# Designing an antibody Fv against a glutaredoxin domain-containing protein

Target, a glutaredoxin domain-containing protein from the Terrabacteria group (residues unprefixed): MQLGPVITMFGRTRYCPDVTRARTRLAEHGLTWIEHDVEADPSAAERMRALTGRSNVPTLLIGEAVLVEPSVAAIDATLDAAGLLHDQGTARIEPS

Starting Fv (heavy chain H: and light chain L:, each numbered sequentially): VH: EVQLVESGGGLIQPGGSLRLSCAASGLDLEDDLMSWVRQAPGKGLEWVSVLIAGAISYYAGSVKGRFTISRDNSKNTLYLQMNSLRAEDTAVYYCARDRMRRGMDVWGQGTTVTVSS VL: DIQMTQSPSSLSASVGDRVTITCRASQSVYSRLNWYQQKPGKAPKLLIYAASSLQSGVPSRFSGSGSGTDFTLTISSLQPEDFATYYCQQERSIASVTFGPGTKVDIK

Predicted starting complex, target first:
Amino acid sequence: MQLGPVITMFGRTRYCPDVTRARTRLAEHGLTWIEHDVEADPSAAERMRALTGRSNVPTLLIGEAVLVEPSVAAIDATLDAAGLLHDQGTARIEPS
Amino acid sequence: EVQLVESGGGLIQPGGSLRLSCAASGLDLEDDLMSWVRQAPGKGLEWVSVLIAGAISYYAGSVKGRFTISRDNSKNTLYLQMNSLRAEDTAVYYCARDRMRRGMDVWGQGTTVTVSS
Amino acid sequence: DIQMTQSPSSLSASVGDRVTITCRASQSVYSRLNWYQQKPGKAPKLLIYAASSLQSGVPSRFSGSGSGTDFTLTISSLQPEDFATYYCQQERSIASVTFGPGTKVDIK
């Protein structure tokens, strides 16, 4: 069972590299999430627009944080701040 | 080469406001985490704030509610808006690139804020 | 908040000496502990991250060890350019960061 806040992703099933990147990074951390397809579900699209004022995917909800089209670094830092990355630090921060 | 250059420091009276800037080159602020760290004269380092891409930010308790970290991606510039300034906010303010779990690996030269009557 | 202490607060040493600086956290920070060097009038410089990882470009005479609450920075053979103040810094969470109070290393 995942401890900490629920992760929600507004995405789409039709290929999107940014959505794929977000899914991949969450999976690399061993996390689970609730995913809504904004193209298939008009109420999910409406909820995302209500939260962000925008229609961009992916949009992640991690606790109270709302991330619109986040980078891997932003995903990792937000997960860390929410206590979802454990002491071993499963996230990999690539050198620049 | 990554470089960070702070500006906007100066002398201000208690209760005043000041906005610091940190101009970045060799990195895209949209993709990195950025922090402000300050150092009062003759004292140690004190973390102030971090900005995670987007609008997610965290603050030290001593400045929360008075300071706001933000950025302008079109200018590749980080900001620290400081309101309700107090004498204890007197410090050199550094901006730094924050590599979560790998430390703050790039620092600016600092800009000095003096809060005094 | 996680409180950080450093010991000693200052020391005097000669070139060639082995120098050991300790850092203690009030609760476990795992291995999320970094070390910085700062010379007067200059910005801090990252030396060690993740308790024991040497930052690129830092001489190998610097090393870090420890986990949990107790950490050590060691300079195996002090050089003239190493006279500075050294800070530990915990980042158990990126949202809540604390620096230690610093250890000043002076020439004897």

None of these binders was made or tested; all structures and binding effects are predictions.

## Mutant 1

With H:D31→L, H:R101→M and L:S93→K, the predicted interaction was greatly weakened relative to the starting design. No reliable binding mode emerged. H:R101 had formed a salt bridge with D80, which neutral methionine could not replace. The other two positions had only grazed the target, although their swaps may also have contributed.

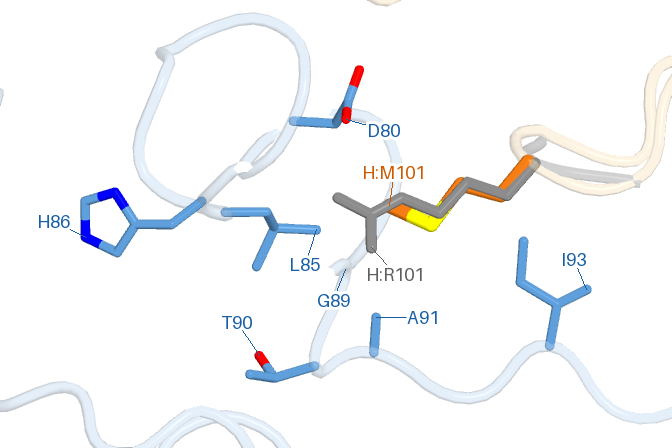
H:R101→M overlaid on the earlier pose near D80, L85 and I93, with the old side chain gray, the new one orange and target residues blue. Each close-up shows one of several predicted models, with close polar atoms joined by dashes; a bond that most other predictions lack is treated as absent in the text.

## Mutant 2

The H:R99→L, L:Y30→L and L:I94→V mutant probably bound less strongly than the starting design, according to the prediction. Both light-chain replacements kept their contacts, including the backbone hydrogen bond from L:94 to D80. Leucine at H:99 lost arginine's hydrogen bond to S96, the most visible possible cause.

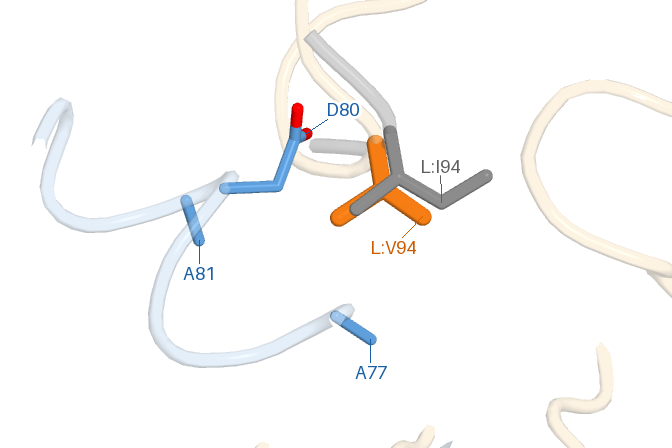
L:I94→V beside target residues A77, D80 and A81.

## Mutant 3

Together, H:I56→V, H:M100→V and H:R101→K pushed predicted binding downward. The shorter side chains reached less of the target: H:V56 kept A65 but lost L67 and T78, while H:V100 kept A77 and D80 but lost D76 and I93. H:K101 gave up the D80 salt bridge and merely brushed H86 and D87. New packing between L:R32 and D87 apparently did not compensate.

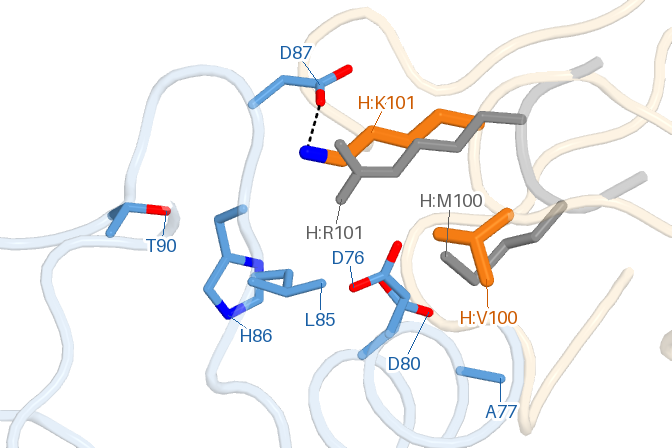
H:M100→V and H:R101→K near D76, A77, D80 and D87.

## Mutant 4

In the model, H:D31→A, H:I56→P, H:Y58→N and L:I94→L seemed to hurt binding severely, leaving no dependable complex. H:I56 had rested against A65, L67 and T78, and both H:Y58 and L:I94 against A81. Proline restricts the backbone and asparagine is small and polar, so this largely nonpolar packing may have been disrupted.

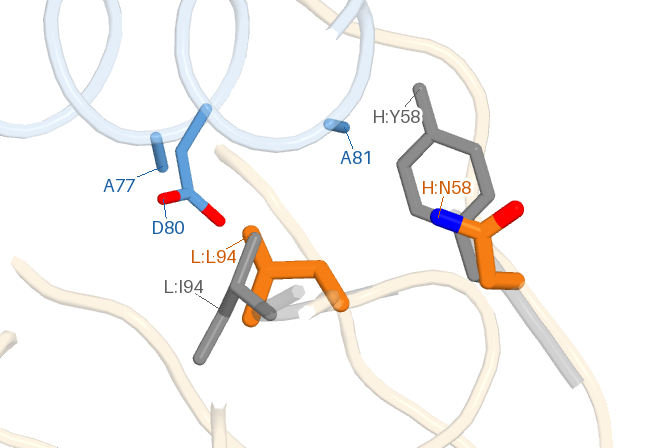
L:I94→L and H:Y58→N overlaid on the earlier pose beside A77, D80 and A81.

## Mutant 5

In the H:D31→P, H:I52→P and H:Y58→V mutant, the computed interaction was much weaker, and the Fv could not be placed with confidence. H:I52 had covered A74 and A77, helical alanines whose small side chains let a hydrophobic partner approach closely. The prolines may have distorted their loops, and valine may have been too short to reach A81.

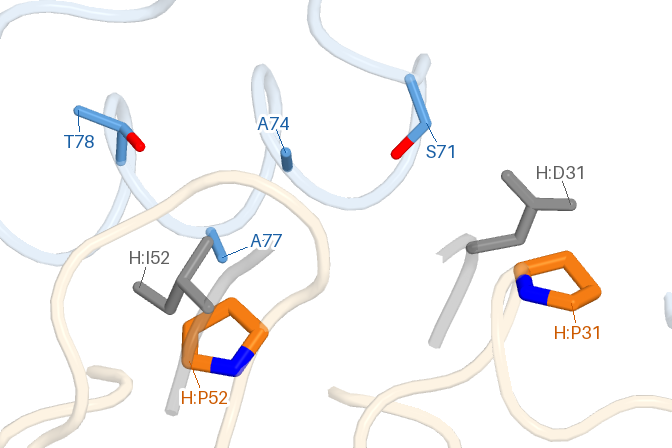
H:I52→P and H:D31→P near S71, A74, A77 and T78.

## Mutant 6

The H:A53→V and H:R101→Y mutant was predicted to bind less strongly, so the starting design remained the running best. H:V53 made fuller contact with A74, and L:S93 gained a hydrogen bond to D80. However, tyrosine reduced the D80 salt bridge to a hydrogen bond and lost L85, while L:I94 slipped off A81. These losses may have outweighed the gains.

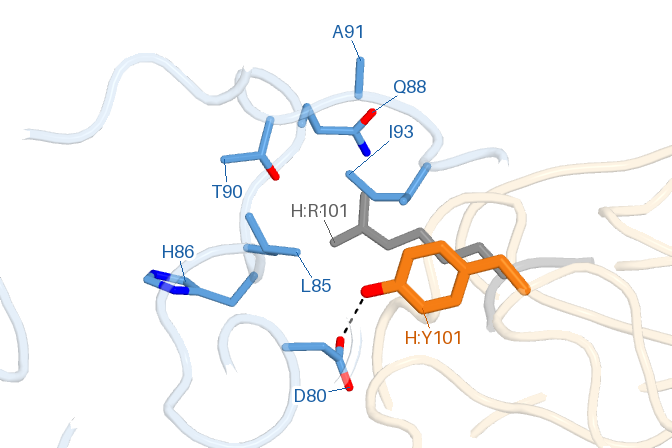
H:R101→Y among D80, L85 and I93.

## Mutant 7

Overall, H:G54→E, H:R101→K, L:S31→T and L:V97→T moved predicted binding upward, and this mutant became the running best. Lysine exchanged arginine's contacts with D80, L85 and I93 for a salt bridge with D87. The other three positions made no lasting target contact. The new charge pairing may have helped, but the same lysine had not formed it in mutant 3, and no swap could be credited alone.

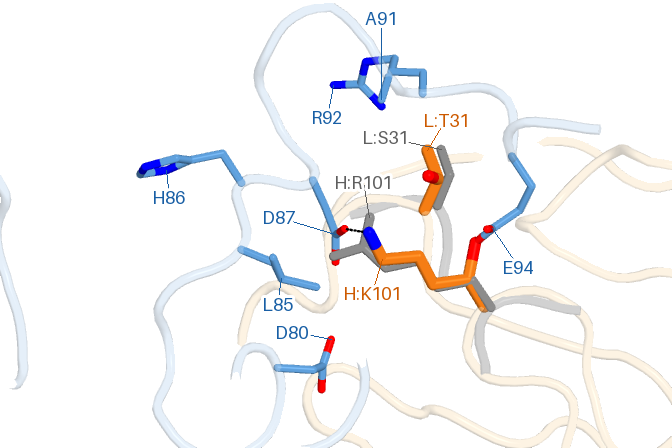
H:R101→K and L:S31→T with D80, L85, H86 and D87.

## Mutant 8

Modelled on the new running best, H:M100→V and L:E91→A appeared to harm binding greatly. No trustworthy pose was found. H:M100 had lain against D76, A77 and D80, whereas L:E91 had no stable target partner. Removing the glutamate might have disturbed the Fv's own loops, but its effect could not be separated from that of shortening H:100.

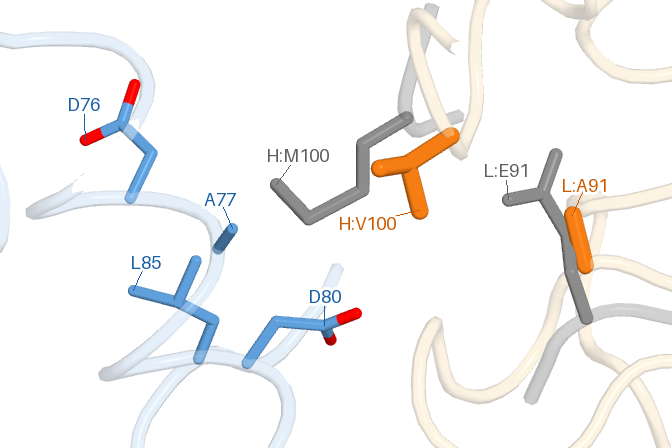
H:M100→V and L:E91→A with D76, A77, D80 and L85.

## Mutant 9

With H:A55→G, H:I56→V and H:M100→V, the predicted interaction was strengthened, and all three swaps were carried forward. H:V100 retained D76, A77 and D80, and H:L33 gained A73. Meanwhile H:V56 lost L67, L:I94 lost A81 and H:G55 stayed off the target, so the contacts did not readily explain the gain.

Both valines had appeared in mutant 3, and H:V100 in mutant 8. A swap in a losing combination could therefore still belong in a winning one.

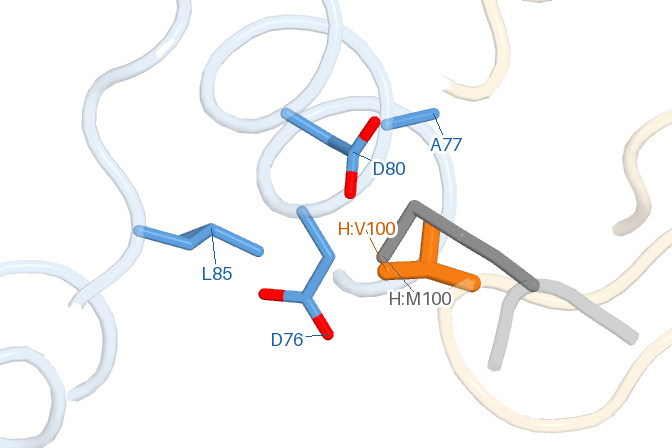
H:M100→V beside D76, A77, D80 and L85.

## Mutant 10

The H:I52→S, H:A53→N, L:S93→T and L:I94→E mutant was expected to bind far less strongly than mutant 9, and its placement was uncertain. Two isoleucines that had flanked A77 became polar, while the other swaps affected only glancing contacts. Glutamate at L:94 would also have brought a negative charge beside D80, plausibly adding repulsion to the loss of hydrophobic packing.

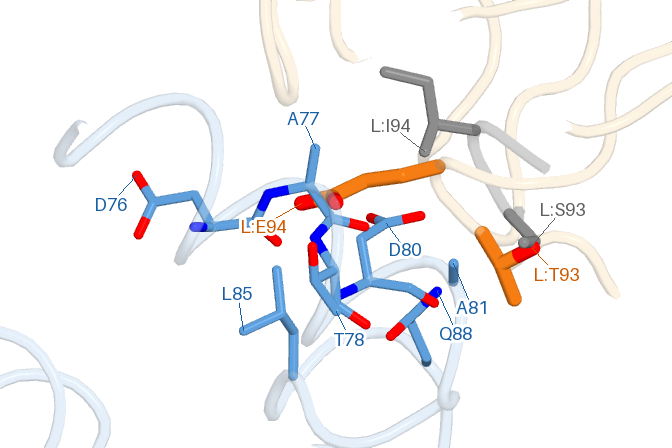
L:I94→E and L:S93→T overlaid on the earlier pose near A77, D80 and A81.

## Mutant 11

In combination, H:D31→Y, H:L33→V and H:I52→F drove computed binding sharply downward. No convincing complex remained. H:L33 had fitted against A73 and A77, and H:I52 against A74 and A77. Shortening one while enlarging the other probably spoiled the fit to this flat helical face, and tyrosine may have added crowding.

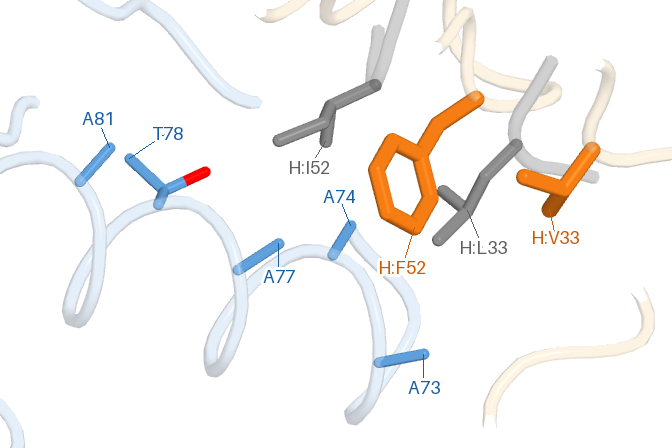
H:I52→F and H:L33→V near A73, A74 and A77.

## Mutant 12

By prediction, H:L33→H, L:R92→K, L:S93→N and L:I94→L seemed to hurt binding badly. Histidine still met A73 and A77, L:K92 skimmed H86 instead of D80, and L:N93 settled against D80 and A81. L:L94 kept A77 and its backbone hydrogen bond but traded packing against D80 for A81.

Elsewhere, H:I52 lost A74, H:V100 lost D76 and L:Y30 lost D87. These losses at unchanged residues suggested a shift across the interface.

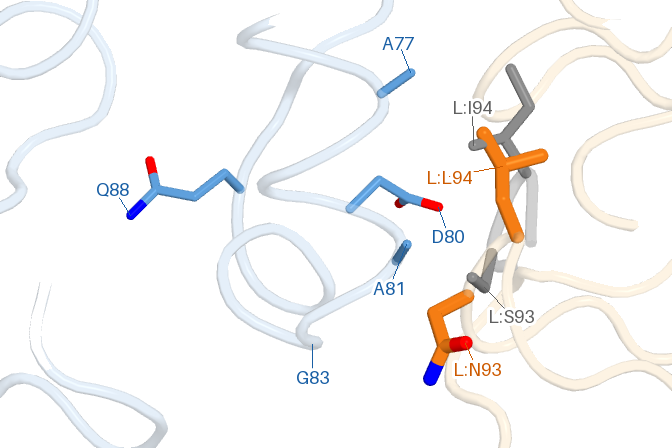
L:I94→L and L:S93→N beside A77, D80 and A81.

## Mutant 13

In the H:I52→L, H:V100→M and L:I94→M mutant, the modelled interaction was greatly weakened, with no well-defined pose. All three positions had touched A77, and all remained hydrophobic. Since methionine at H:100 had been tolerated earlier, the likelier cause was the loss of the isoleucines, whose β-branched shape may have mattered.

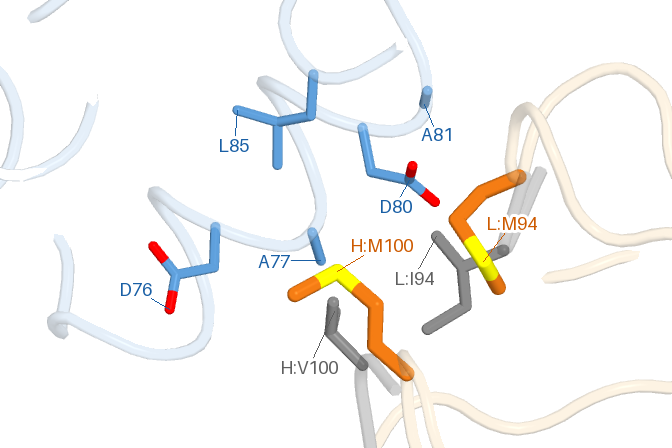
L:I94→M and H:V100→M near D76, A77, D80 and A81.

## Mutant 14

The H:K101→H, L:R32→Y and L:I94→L mutant was predicted to bind much less strongly, and its orientation was unresolved. In the running best, H:K101 only grazed L85 and D87, whereas L:R32 supplied the remaining salt bridge to D80. Tyrosine removed that charge just as leucine reshaped another partner of D80, a plausible double cost.

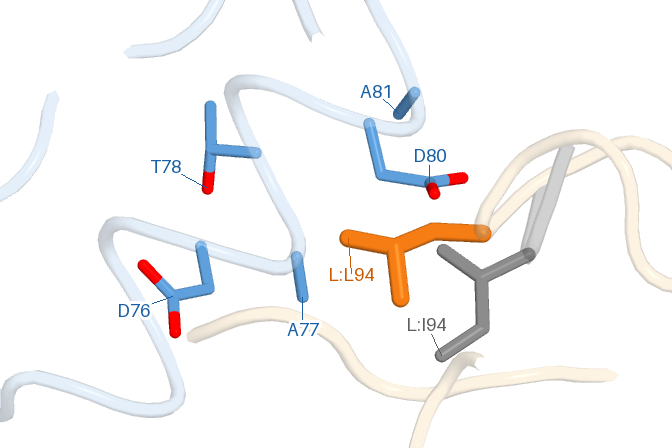
L:I94→L overlaid on the earlier pose beside A77, D80 and A81.

## Mutant 15

Taken together, H:D32→N and L:E91→D pushed predicted binding above that of mutant 9, and both swaps were kept. One removed a negative charge and the other shortened an acidic side chain. Neither position held a steady contact before or after, and L:Y30 lost D87, so the contacts left the improvement unexplained.

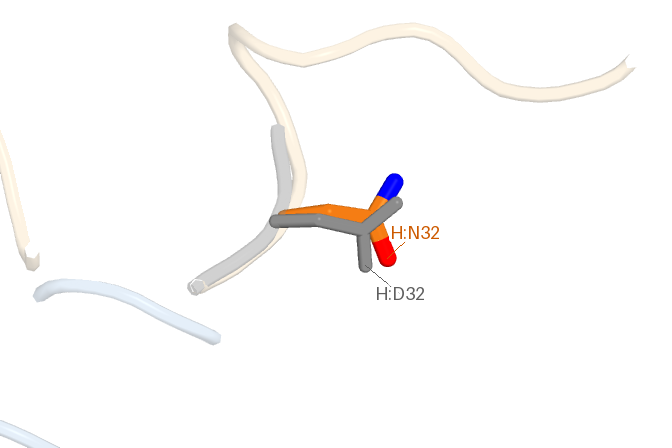
H:D32→N, with no target residue close enough to draw.

## The final design

Mutant 15 was the overall best, with far better predicted binding than the start. It combined the swaps of mutants 7, 9 and 15. In its confidently modelled interface, H:E54 formed a salt bridge with the target's R54, a contact absent when that swap first appeared, and H:V56 reached L67 as well as A65.

Final sequence: VH: EVQLVESGGGLIQPGGSLRLSCAASGLDLEDNLMSWVRQAPGKGLEWVSVLIAEGVSYYAGSVKGRFTISRDNSKNTLYLQMNSLRAEDTAVYYCARDRVKRGMDVWGQGTTVTVSS VL: DIQMTQSPSSLSASVGDRVTITCRASQSVYTRLNWYQQKPGKAPKLLIYAASSLQSGVPSRFSGSGSGTDFTLTISSLQPEDFATYYCQQDRSIASTTFGPGTKVDIK

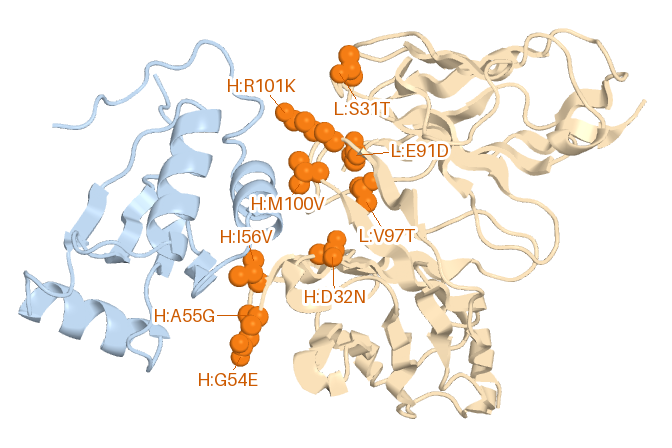
The final complex, with the target pale blue, the binder pale orange and side chains that differ from the start as orange spheres.

## What the predictions favored

The predictions favored close nonpolar packing along the target's alanine-rich helix: leucine at H:33 against A73 and A77, isoleucine at H:52 against A74 and A77, and H:Y58 and L:A95 against A81. Valine sufficed at H:100, over D76, A77 and D80, and at H:56, on the neighboring strand. Isoleucine at L:94 added packing and a backbone hydrogen bond to D80. Complementary charges completed the site, with arginine at L:32 for D80 and glutamate at H:54 for the target's R54.

The predictions disfavored combinations that introduced loop prolines, removed the charge at L:32, or replaced H:D31, H:L33, H:I52, H:Y58 or L:I94. Even similar hydrophobic residues at the two isoleucine positions appeared only in losing mutants. Because every mutant carried several swaps, these preferences remain inferences.